The target is a DUF309 domain-containing protein from the TACK group of archaea. Its binding site spreads across several strands, the loops joining them and parts of nearby helices.

Target sequence: MKATAQAAGLRVIDVRLDVDHSEVDVEGQGAPEWKCEVLDVVDVGSLEHVSEISPLRRGLELMSSGRFWEAHEVLESAWHSSAGPAKDALGFLIKCCAAAVHIQRGGYGTAARVASRAAAVSVDPSCMDGALSKLRSSCTSIEPDSISRVLREFAIGALGGTTSLSSLCG

The starting design is a 70-residue minibinder: GKRWRFVWGNGDPRLVAMRALAVRLRRLYDESSDPAEKRRLDRAHRRLKEAFVRYAPTGQIVDLAAIAAQ

Predicted complex (target, then binder):
């Protein structure tokens, strides 16, 4: 199914809805103007690097705001350059973000399956002083509504401390 | 064509209402054990996304009660 935004001649690619914000990906020319005031406009087509300071910090910031699609992409950048227990922890977070994206898209069954796969990822027990175990429990119980809330709470807590990869597992 | 991502917050009461309905549909889906009800909830969510896309660029008023009644 395709829809064209009349005011801008745009084709809608994806719609993600959450409690405190909404996201729409579109394809077309130029940066369109919408009737409703927007919080952020991202040029997806020219993105090469999401954050020049720290992919982990940027990913956590996006998670804390419920922007899980972008968090997923940025955390993958951190994941590619990581090793050891931190890499596994990032892989777990990336899958959790993917489940949350499916919830926002209304794919609740898919979200549950992705959450189950996330719960199966082996992560060192020392990571984040057990913070990840609470998120894993949410994934194991297959409660899609709570995954978004727990992910945000995890990210807020992590941002309150150091944002290095070692702080995830240690 | 170029791809853009637009993010909306809580500045418009209609968008807030649409998001509240999305949350309600998500919760009802999670609580249901009836496959027919789950399918109805999936359809309601899709219609809500379509209504959001119409409202945000044009201000076209949509009937949220009709969507919720699906």
């Amino acid at each position: 199914m395709k829809a064209t935004a009349q005011a801008a001649g745009l084709r809608v690619i994806d719609v993600r809805l959450d409690v405190d914000h909404s996201e729409v990906d579109v394809e077309g020319q130029g940066a369109p103007e919408w009737k409703c005031e927007v919080l952020d406009v991202v040029d997806v087509g020219s993105l090469e690097h999401v954050s020049e300071i720290s992919p982990l910090r940027r990913g956590l910031e996006l998670m804390s705001s419920g922007r899980f699609w972008e968090a997923h992409e940025v955390l993958e950048s951190a994941w590619h350059s990581s090793a050891g227990p931190a890499k596994d922890a990032l892989g777990f977070l990336i899958k959790c973000c993917a489940a949350a994206v499916h919830i926002q898209r209304g794919g609740y069954g898919t979200a549950a399956r992705v959450a189950s796969r996330a719960a199966a990822v082996s992560v060192d027990p020392s990571c984040m002083d057990g913070a990840l175990s609470k998120l894993r429990s949410s994934c194991t119980s297959i409660e899609p509504d709570s995954i978004s809330r727990v992910l945000r709470e995890f990210a807020i807590g992590a941002l309150g401390g150091t944002t290095s990869l070692s702080s995830l597992c240690g | 064509g170029k791809r853009w991502r637009f993010v909306w917050g809580n500045g418009d009461p209609r968008l807030v209402a649409m998001r509240a309905l999305a949350v309600r549909l998500r919760r009802l889906y999670d609580e249901s054990s009836d496959p027919a009800e789950k399918r109805r909830l999936d359809r309601a969510h899709r219609r809500l996304k379509e209504a959001f896309v119409r409202y945000a660029p044009t201000g076209q008023i949509v009937d949220l009660a009709a969507i919720a009644a699906q």

The binder's first strand pairs backbone to backbone with two stretches of the target, S22 to G28 and L39 to G45, while two binder helices lie against the neighboring surface. All structures and outcomes here come from computer models, and none is measured. Each step mutates the running best and is compared with it.

What follows from R to K at position 26 and Y to L at position 29? In the binder's first helix, R26 forms salt bridges with target D18 and D145, and both residues rest on target Y108. The variant ranks worse. Its placement on the target is too uncertain to read contacts from, so the cause stays open.

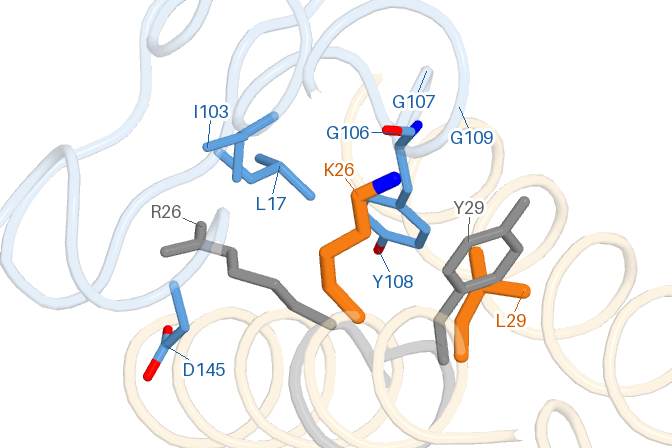
R to K at position 26 and Y to L at position 29, overlaid on the earlier pose near target I103, Y108 and D145, with old side chains gray, new ones orange and target residues blue. Here and below, any dashes link polar atoms that lie close in one sampled model; only those that persist from model to model count as bonds in the text.

How do W to F at position 8 and D to N at position 30 fare? On the binder's strand, W8 sits against target S22, V24, W34, C36 and V38, while helical D30 only grazes target I142 and P144. The predicted effect is strongly positive, and both mutations are kept. F8 touches the same residues, N30 has no lasting contact, and binder G11 gains a hydrogen bond to target E37. A smaller ring may fit better, or shedding a charge may help near an acidic loop, but the contacts cannot settle it.

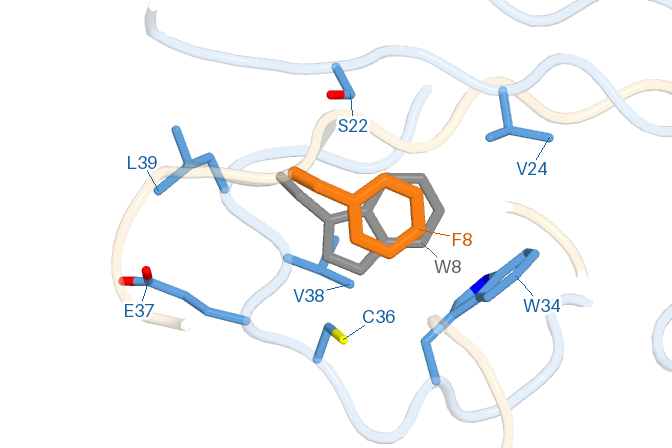
W to F at position 8, with target V24, W34, C36 and V38.

What about R to H at position 3 with F to L at position 6? Both lie on the strand, where R3 pairs with target E27 and F6 contacts target V26, A31, P32, W34 and V41. The ranking hardly moves, so the running best stays. H3 hydrogen-bonds to target D25, and L6 retains much of the hydrophobic packing, suggesting that a ring is optional there.

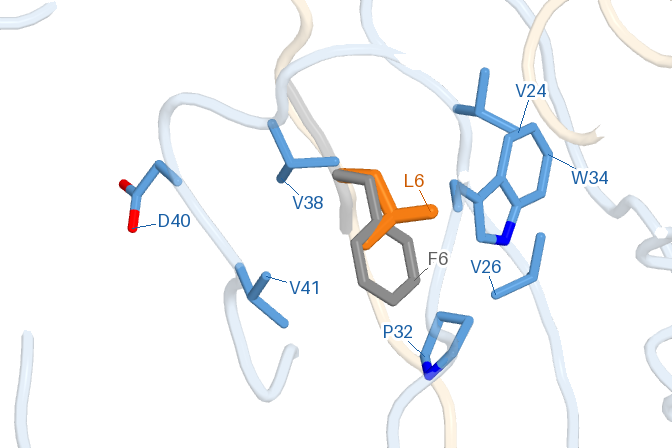
F to L at position 6, with target P32, W34, V38 and V41.

Suppose the mutations are F to V at position 6 and F to R at position 52? F6 occupies that hydrophobic patch, and F52, on the second helix, covers target L17, S22 and V24. This pair is predicted to impair binding severely. The binder shifts, V6 packs only against target W34 and V38, and R52 reaches only L17. Both probably leave nonpolar surface poorly covered.

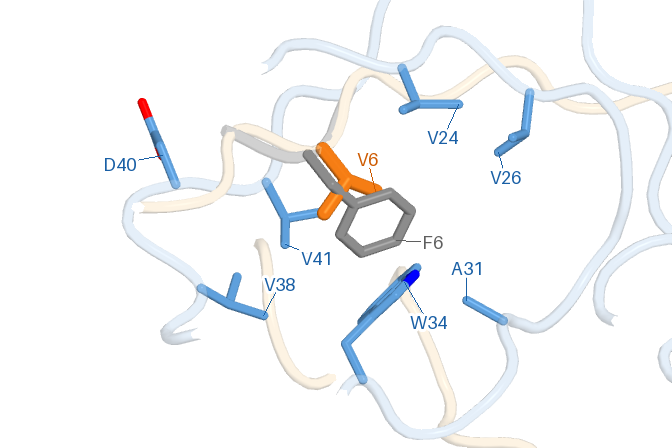
F to V at position 6, with target V26, W34, V38 and V41.

How does the design respond to W to M at position 4 and L to I at position 25? On the strand, W4 spans target V26, G30, A31, V41 and D43 and hydrogen-bonds to the G30 backbone; helical L25 brushes target Y108. It comes out behind in the prediction. I25 settles against Y108, but M4 packs only against target V42 and D43. Losing the broad ring and its hydrogen-bond donor is the likelier cause.

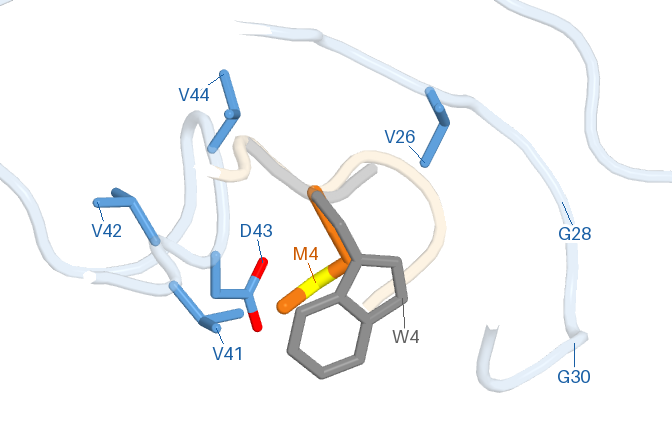
W to M at position 4, with target V26, G30, V41 and D43.

What does G to L at position 59 do? G59, at the end of the second helix, scarcely reaches target K35. The predicted effect is positive, and L59 is carried forward. It makes a backbone hydrogen bond with K35 and contacts target C36. Replacing flexible glycine may steady the backbone for that pairing.

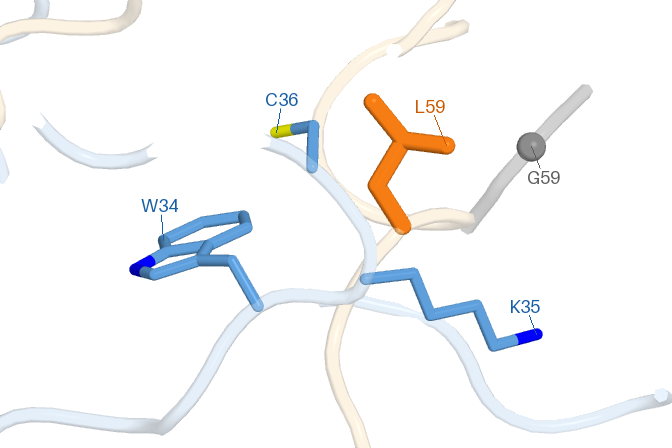
G to L at position 59, with the earlier binder overlaid on the variant's pose beside target W34, K35 and C36.

Where do F to R at position 6 and Y to F at position 29 lead? F6 lies among target V26, P32, W34 and V41, and Y29 leans on target Y108. The variant ranks far worse. F29 still meets Y108, whereas R6 packs against V41 alone. A charge in this nonpolar patch is the more plausible problem.

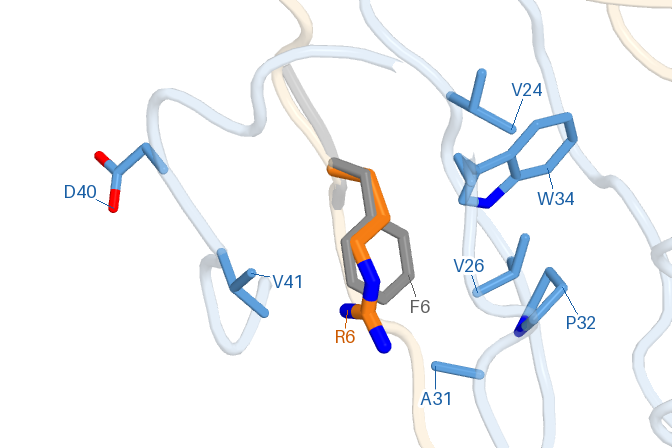
F to R at position 6, with target V26, P32, W34 and V41.

What is the effect of A to L at position 56? In the second helix, A56 makes only glancing contact with target W34. The mutation is predicted to improve binding and joins the running best. L56 reaches both V24 and W34 of the target, probably filling hydrophobic space that alanine leaves open.

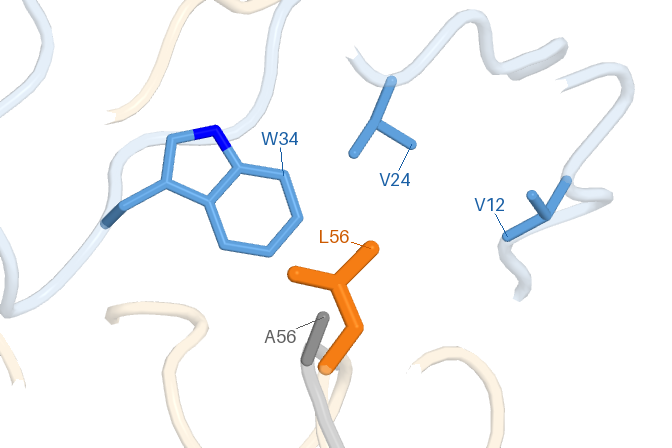
A to L at position 56, with target V12, V24 and W34.

What happens with R to Q at position 26 and I to P at position 67? R26 bonds to target D18 and the L17 backbone and lies against I103, Y108 and D145; binder I67 has no regular target partner. The predicted effect is neutral, and neither is kept. Q26 loses the polar bonds but preserves the packing, so the salt bridge seems dispensable. P67 stays clear of the target.

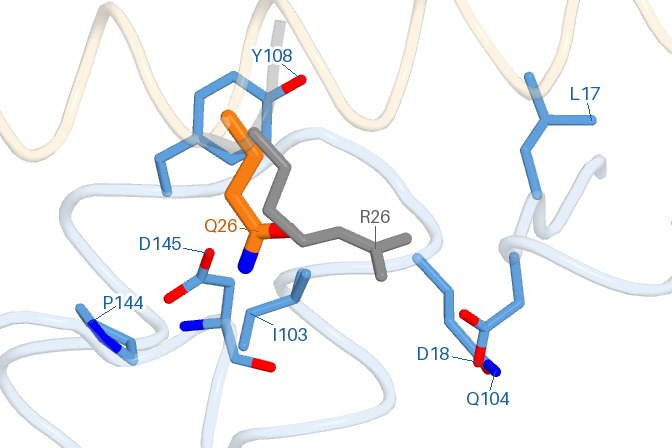
R to Q at position 26, with target D18, I103, Y108 and D145.

How does L to Q at position 59 compare? L59 now holds the target only through its backbone bond to K35. The two designs rank about level, and leucine stays. Q59 keeps that bond and touches target C36, consistent with the backbone mattering more here than a hydrophobic side chain.

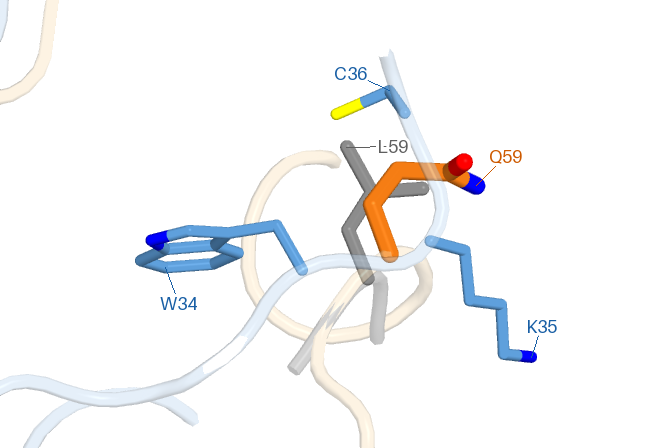
L to Q at position 59, with target W34, K35 and C36.

What comes of R to Y at position 5? On the strand, R5 forms salt bridges with target D25 and E70 but sits near the like charge of target R16. Predicted binding is essentially unchanged, and the mutation is dropped. Y5 contacts target E23, V42, W69 and E70 and hydrogen-bonds to R67, which may offset the lost salt bridges.

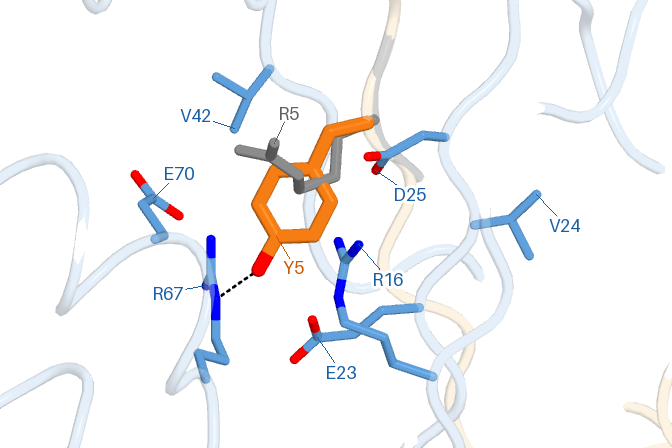
R to Y at position 5, with target R16, E23, D25, R67 and E70.

And R to D at position 3? R3 lies against target I13, E27 and V44 and shares a backbone bond with V44. The variant draws level in the prediction, leaving the running best in place. D3 keeps the backbone bond while bringing a negative charge near E27, so side-chain charge appears to count for little here.

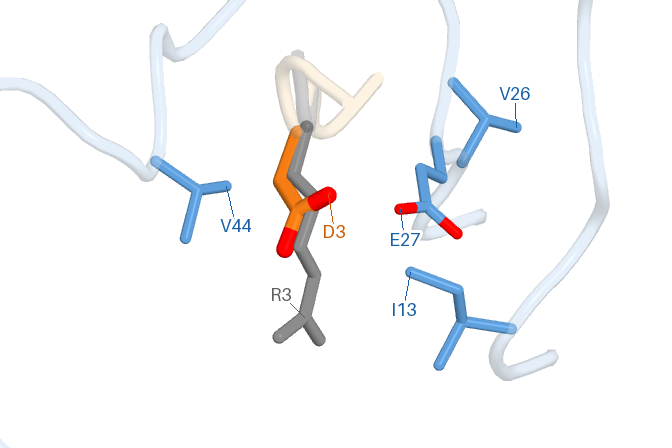
R to D at position 3, with target I13, E27 and V44.

What if R to Y at position 5 comes with L to F at position 48? R5 bridges target D25 and E70, and L48, in the second helix, just reaches target L17. The combination ranks worse. Y5 sits much as before, and F48 presses against L17. Since Y5 alone is neutral, suspicion falls on F48, whose ring may be too bulky despite the added contact.

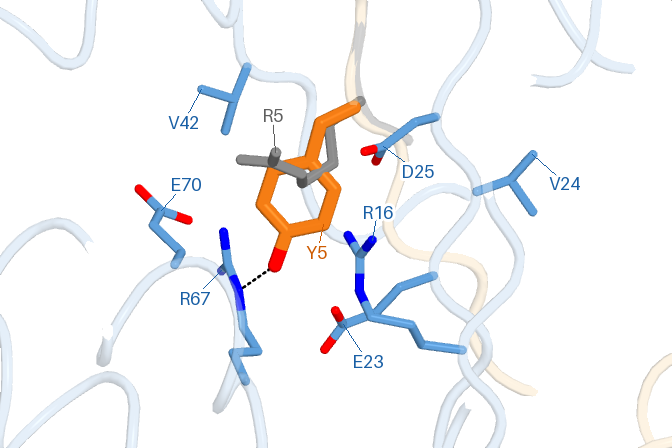
R to Y at position 5, with target E23, V42, R67 and E70.

How do T to S at position 58 and L to F at position 59 turn out? Both binder residues hydrogen-bond to target K35. The predicted effect is negative. S58 loses its bond, while F59 keeps its own and meets target W34, and binder L56 slips off target V24. Either the lost bond or crowding by the ring could be responsible.

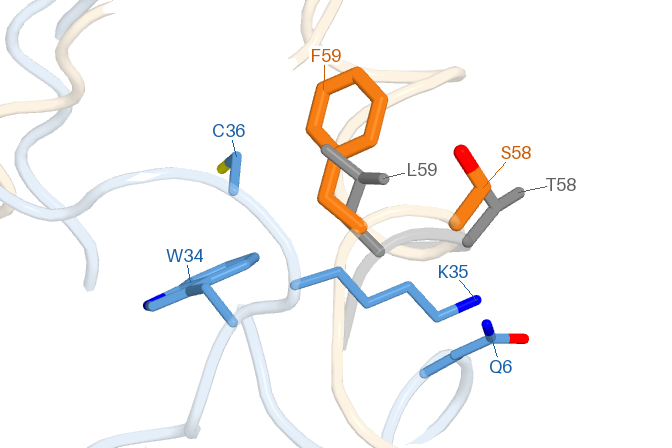
T to S at position 58 and L to F at position 59, with target W34, K35 and C36.

What results from L to Q at position 56 and Q to A at position 70? L56 rests on target V24 and W34, while Q70, the binder's terminal residue, makes no stable contact. The variant comes out far behind in the prediction. Q56 touches target T4 instead, binder L59 and Q60 lose their hold on the target's W34 region, and A70 remains free. A polar amide at position 56 probably suits this hydrophobic spot poorly.

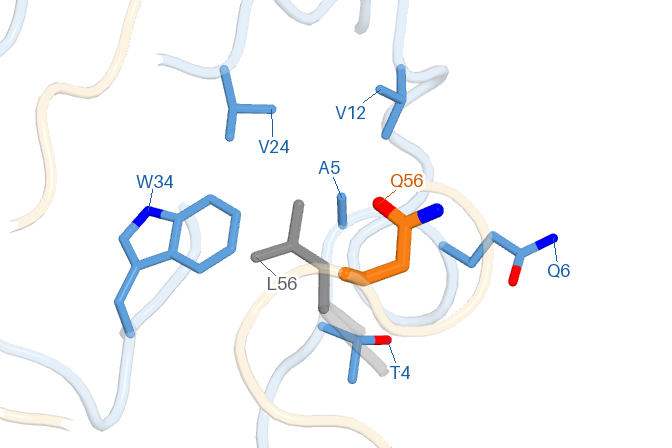
L to Q at position 56, with target T4, V24 and W34.

How about F to Y at position 6 with L to F at position 56? The two residues share target W34, with F6 also on V26, A31, P32 and V41, and L56 on V24. The pair ranks about the same and is not adopted. Y6 keeps target V26, W34 and V41, while F56 extends to V12 and V26. Both sites seem to accept an aromatic ring, though a gain could be masking a loss.

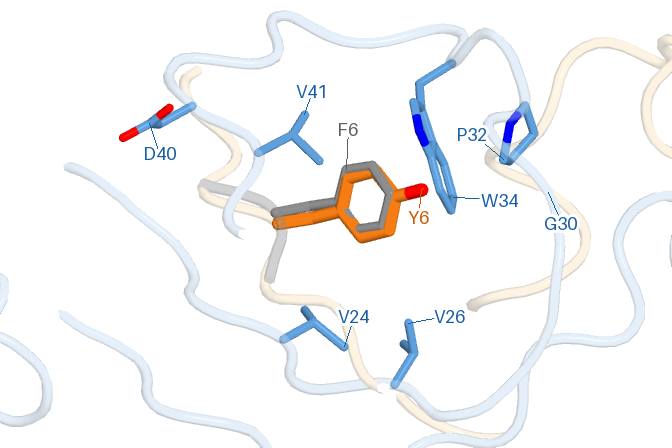
F to Y at position 6, with target V26, P32, W34 and V41.

What do R to W at position 3 and F to D at position 52 bring? R3 touches target I13, E27 and V44, and F52 covers target V15, L17, S22 and V24. The predicted effect is strongly negative. The binder moves, and W3 remains in contact, but D52 finds no lasting partner. Because position 3 tolerates other changes, replacing the ring at 52 with a charge is the likelier cause.

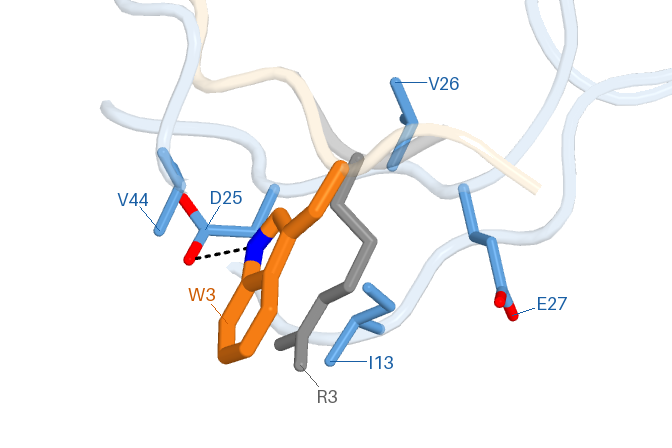
R to W at position 3, with target I13, D25, E27 and V44.

What is the outcome of R to E at position 5 and R to Y at position 19? R5 sits between target R16 and the acidic D25 and E70, while R19, in the first helix, touches target D20 and H21. The variant comes out ahead in the prediction, and both mutations are kept. E5 forms a salt bridge with R16, though target E23, D25 and E70 are close. Y19 lies along target V19 to S22 and hydrogen-bonds to S22. Either the new charge pair or the ring's wider contact could explain the gain.

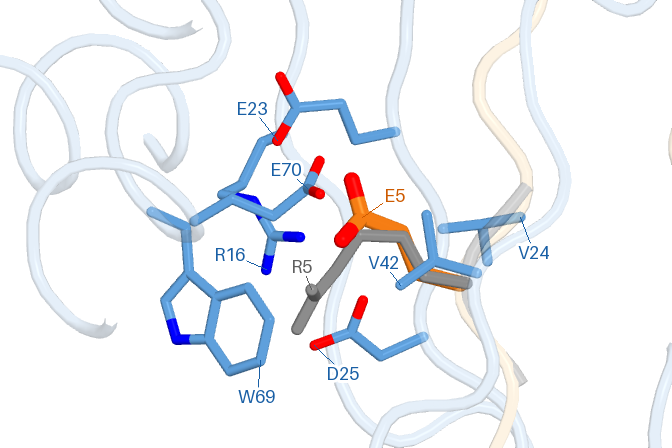
R to E at position 5, with target R16, E23, D25 and E70.

What happens on combining E to R at position 5 with R to Y at position 26? E5 pairs with target R16, and R26 bonds to target D18 and the L17 backbone. The design ranks far worse. R5 regains target D25 but again faces R16, while Y26 packs against target I103, Y108 and P144 without the polar bonds. Glutamine also lacks those bonds at no evident cost, so the ring's bulk or the charge reversal at position 5 may matter more.

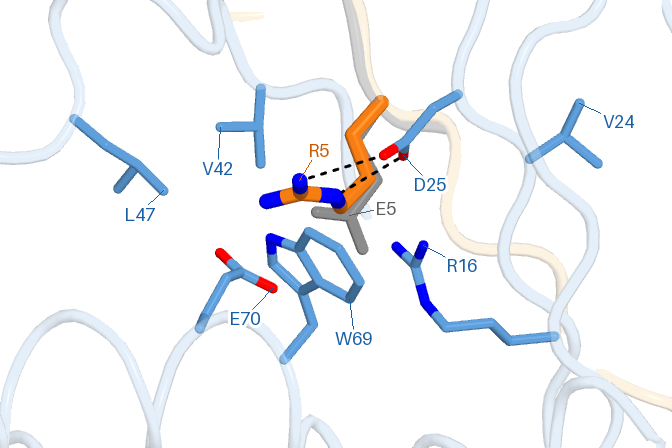
E to R at position 5, with target R16, D25, W69 and E70.

The best design overall carries E5, F8, Y19, N30, L56 and L59. It ranks far better than the start, and its interface is predicted with confidence.

Its sequence is: GKRWEFVFGNGDPRLVAMYALAVRLRRLYNESSDPAEKRRLDRAHRRLKEAFVRYLPTLQIVDLAAIAAQ

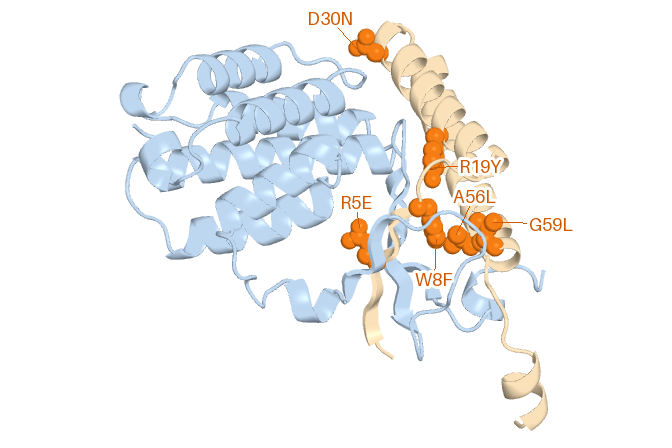
The final complex, with the target pale blue, the binder pale orange and the side chains that differ from the start as orange spheres.

For this target, the predictions favor a binder strand that pairs with both target stretches and lays large hydrophobic side chains on the patch around target V24, V26, W34 and V41. That means W at binder position 4, F at 6 (with L or Y apparently tolerated) and F at 8. The second helix completes the cover with F at 52 and L, or possibly F, at 56, while L or Q at 59 supports a backbone bond to target K35. The models also favor F8 together with N30, and E5 together with Y19, though only as pairs. Position 3 accepts varied side chains, and position 26 takes R or Q.

Judging mostly from paired mutations, the predictions argue against charges at positions 6 and 52, a polar side chain at 56, shrinking position 4 to M or position 6 to V, and a bulky ring at 48.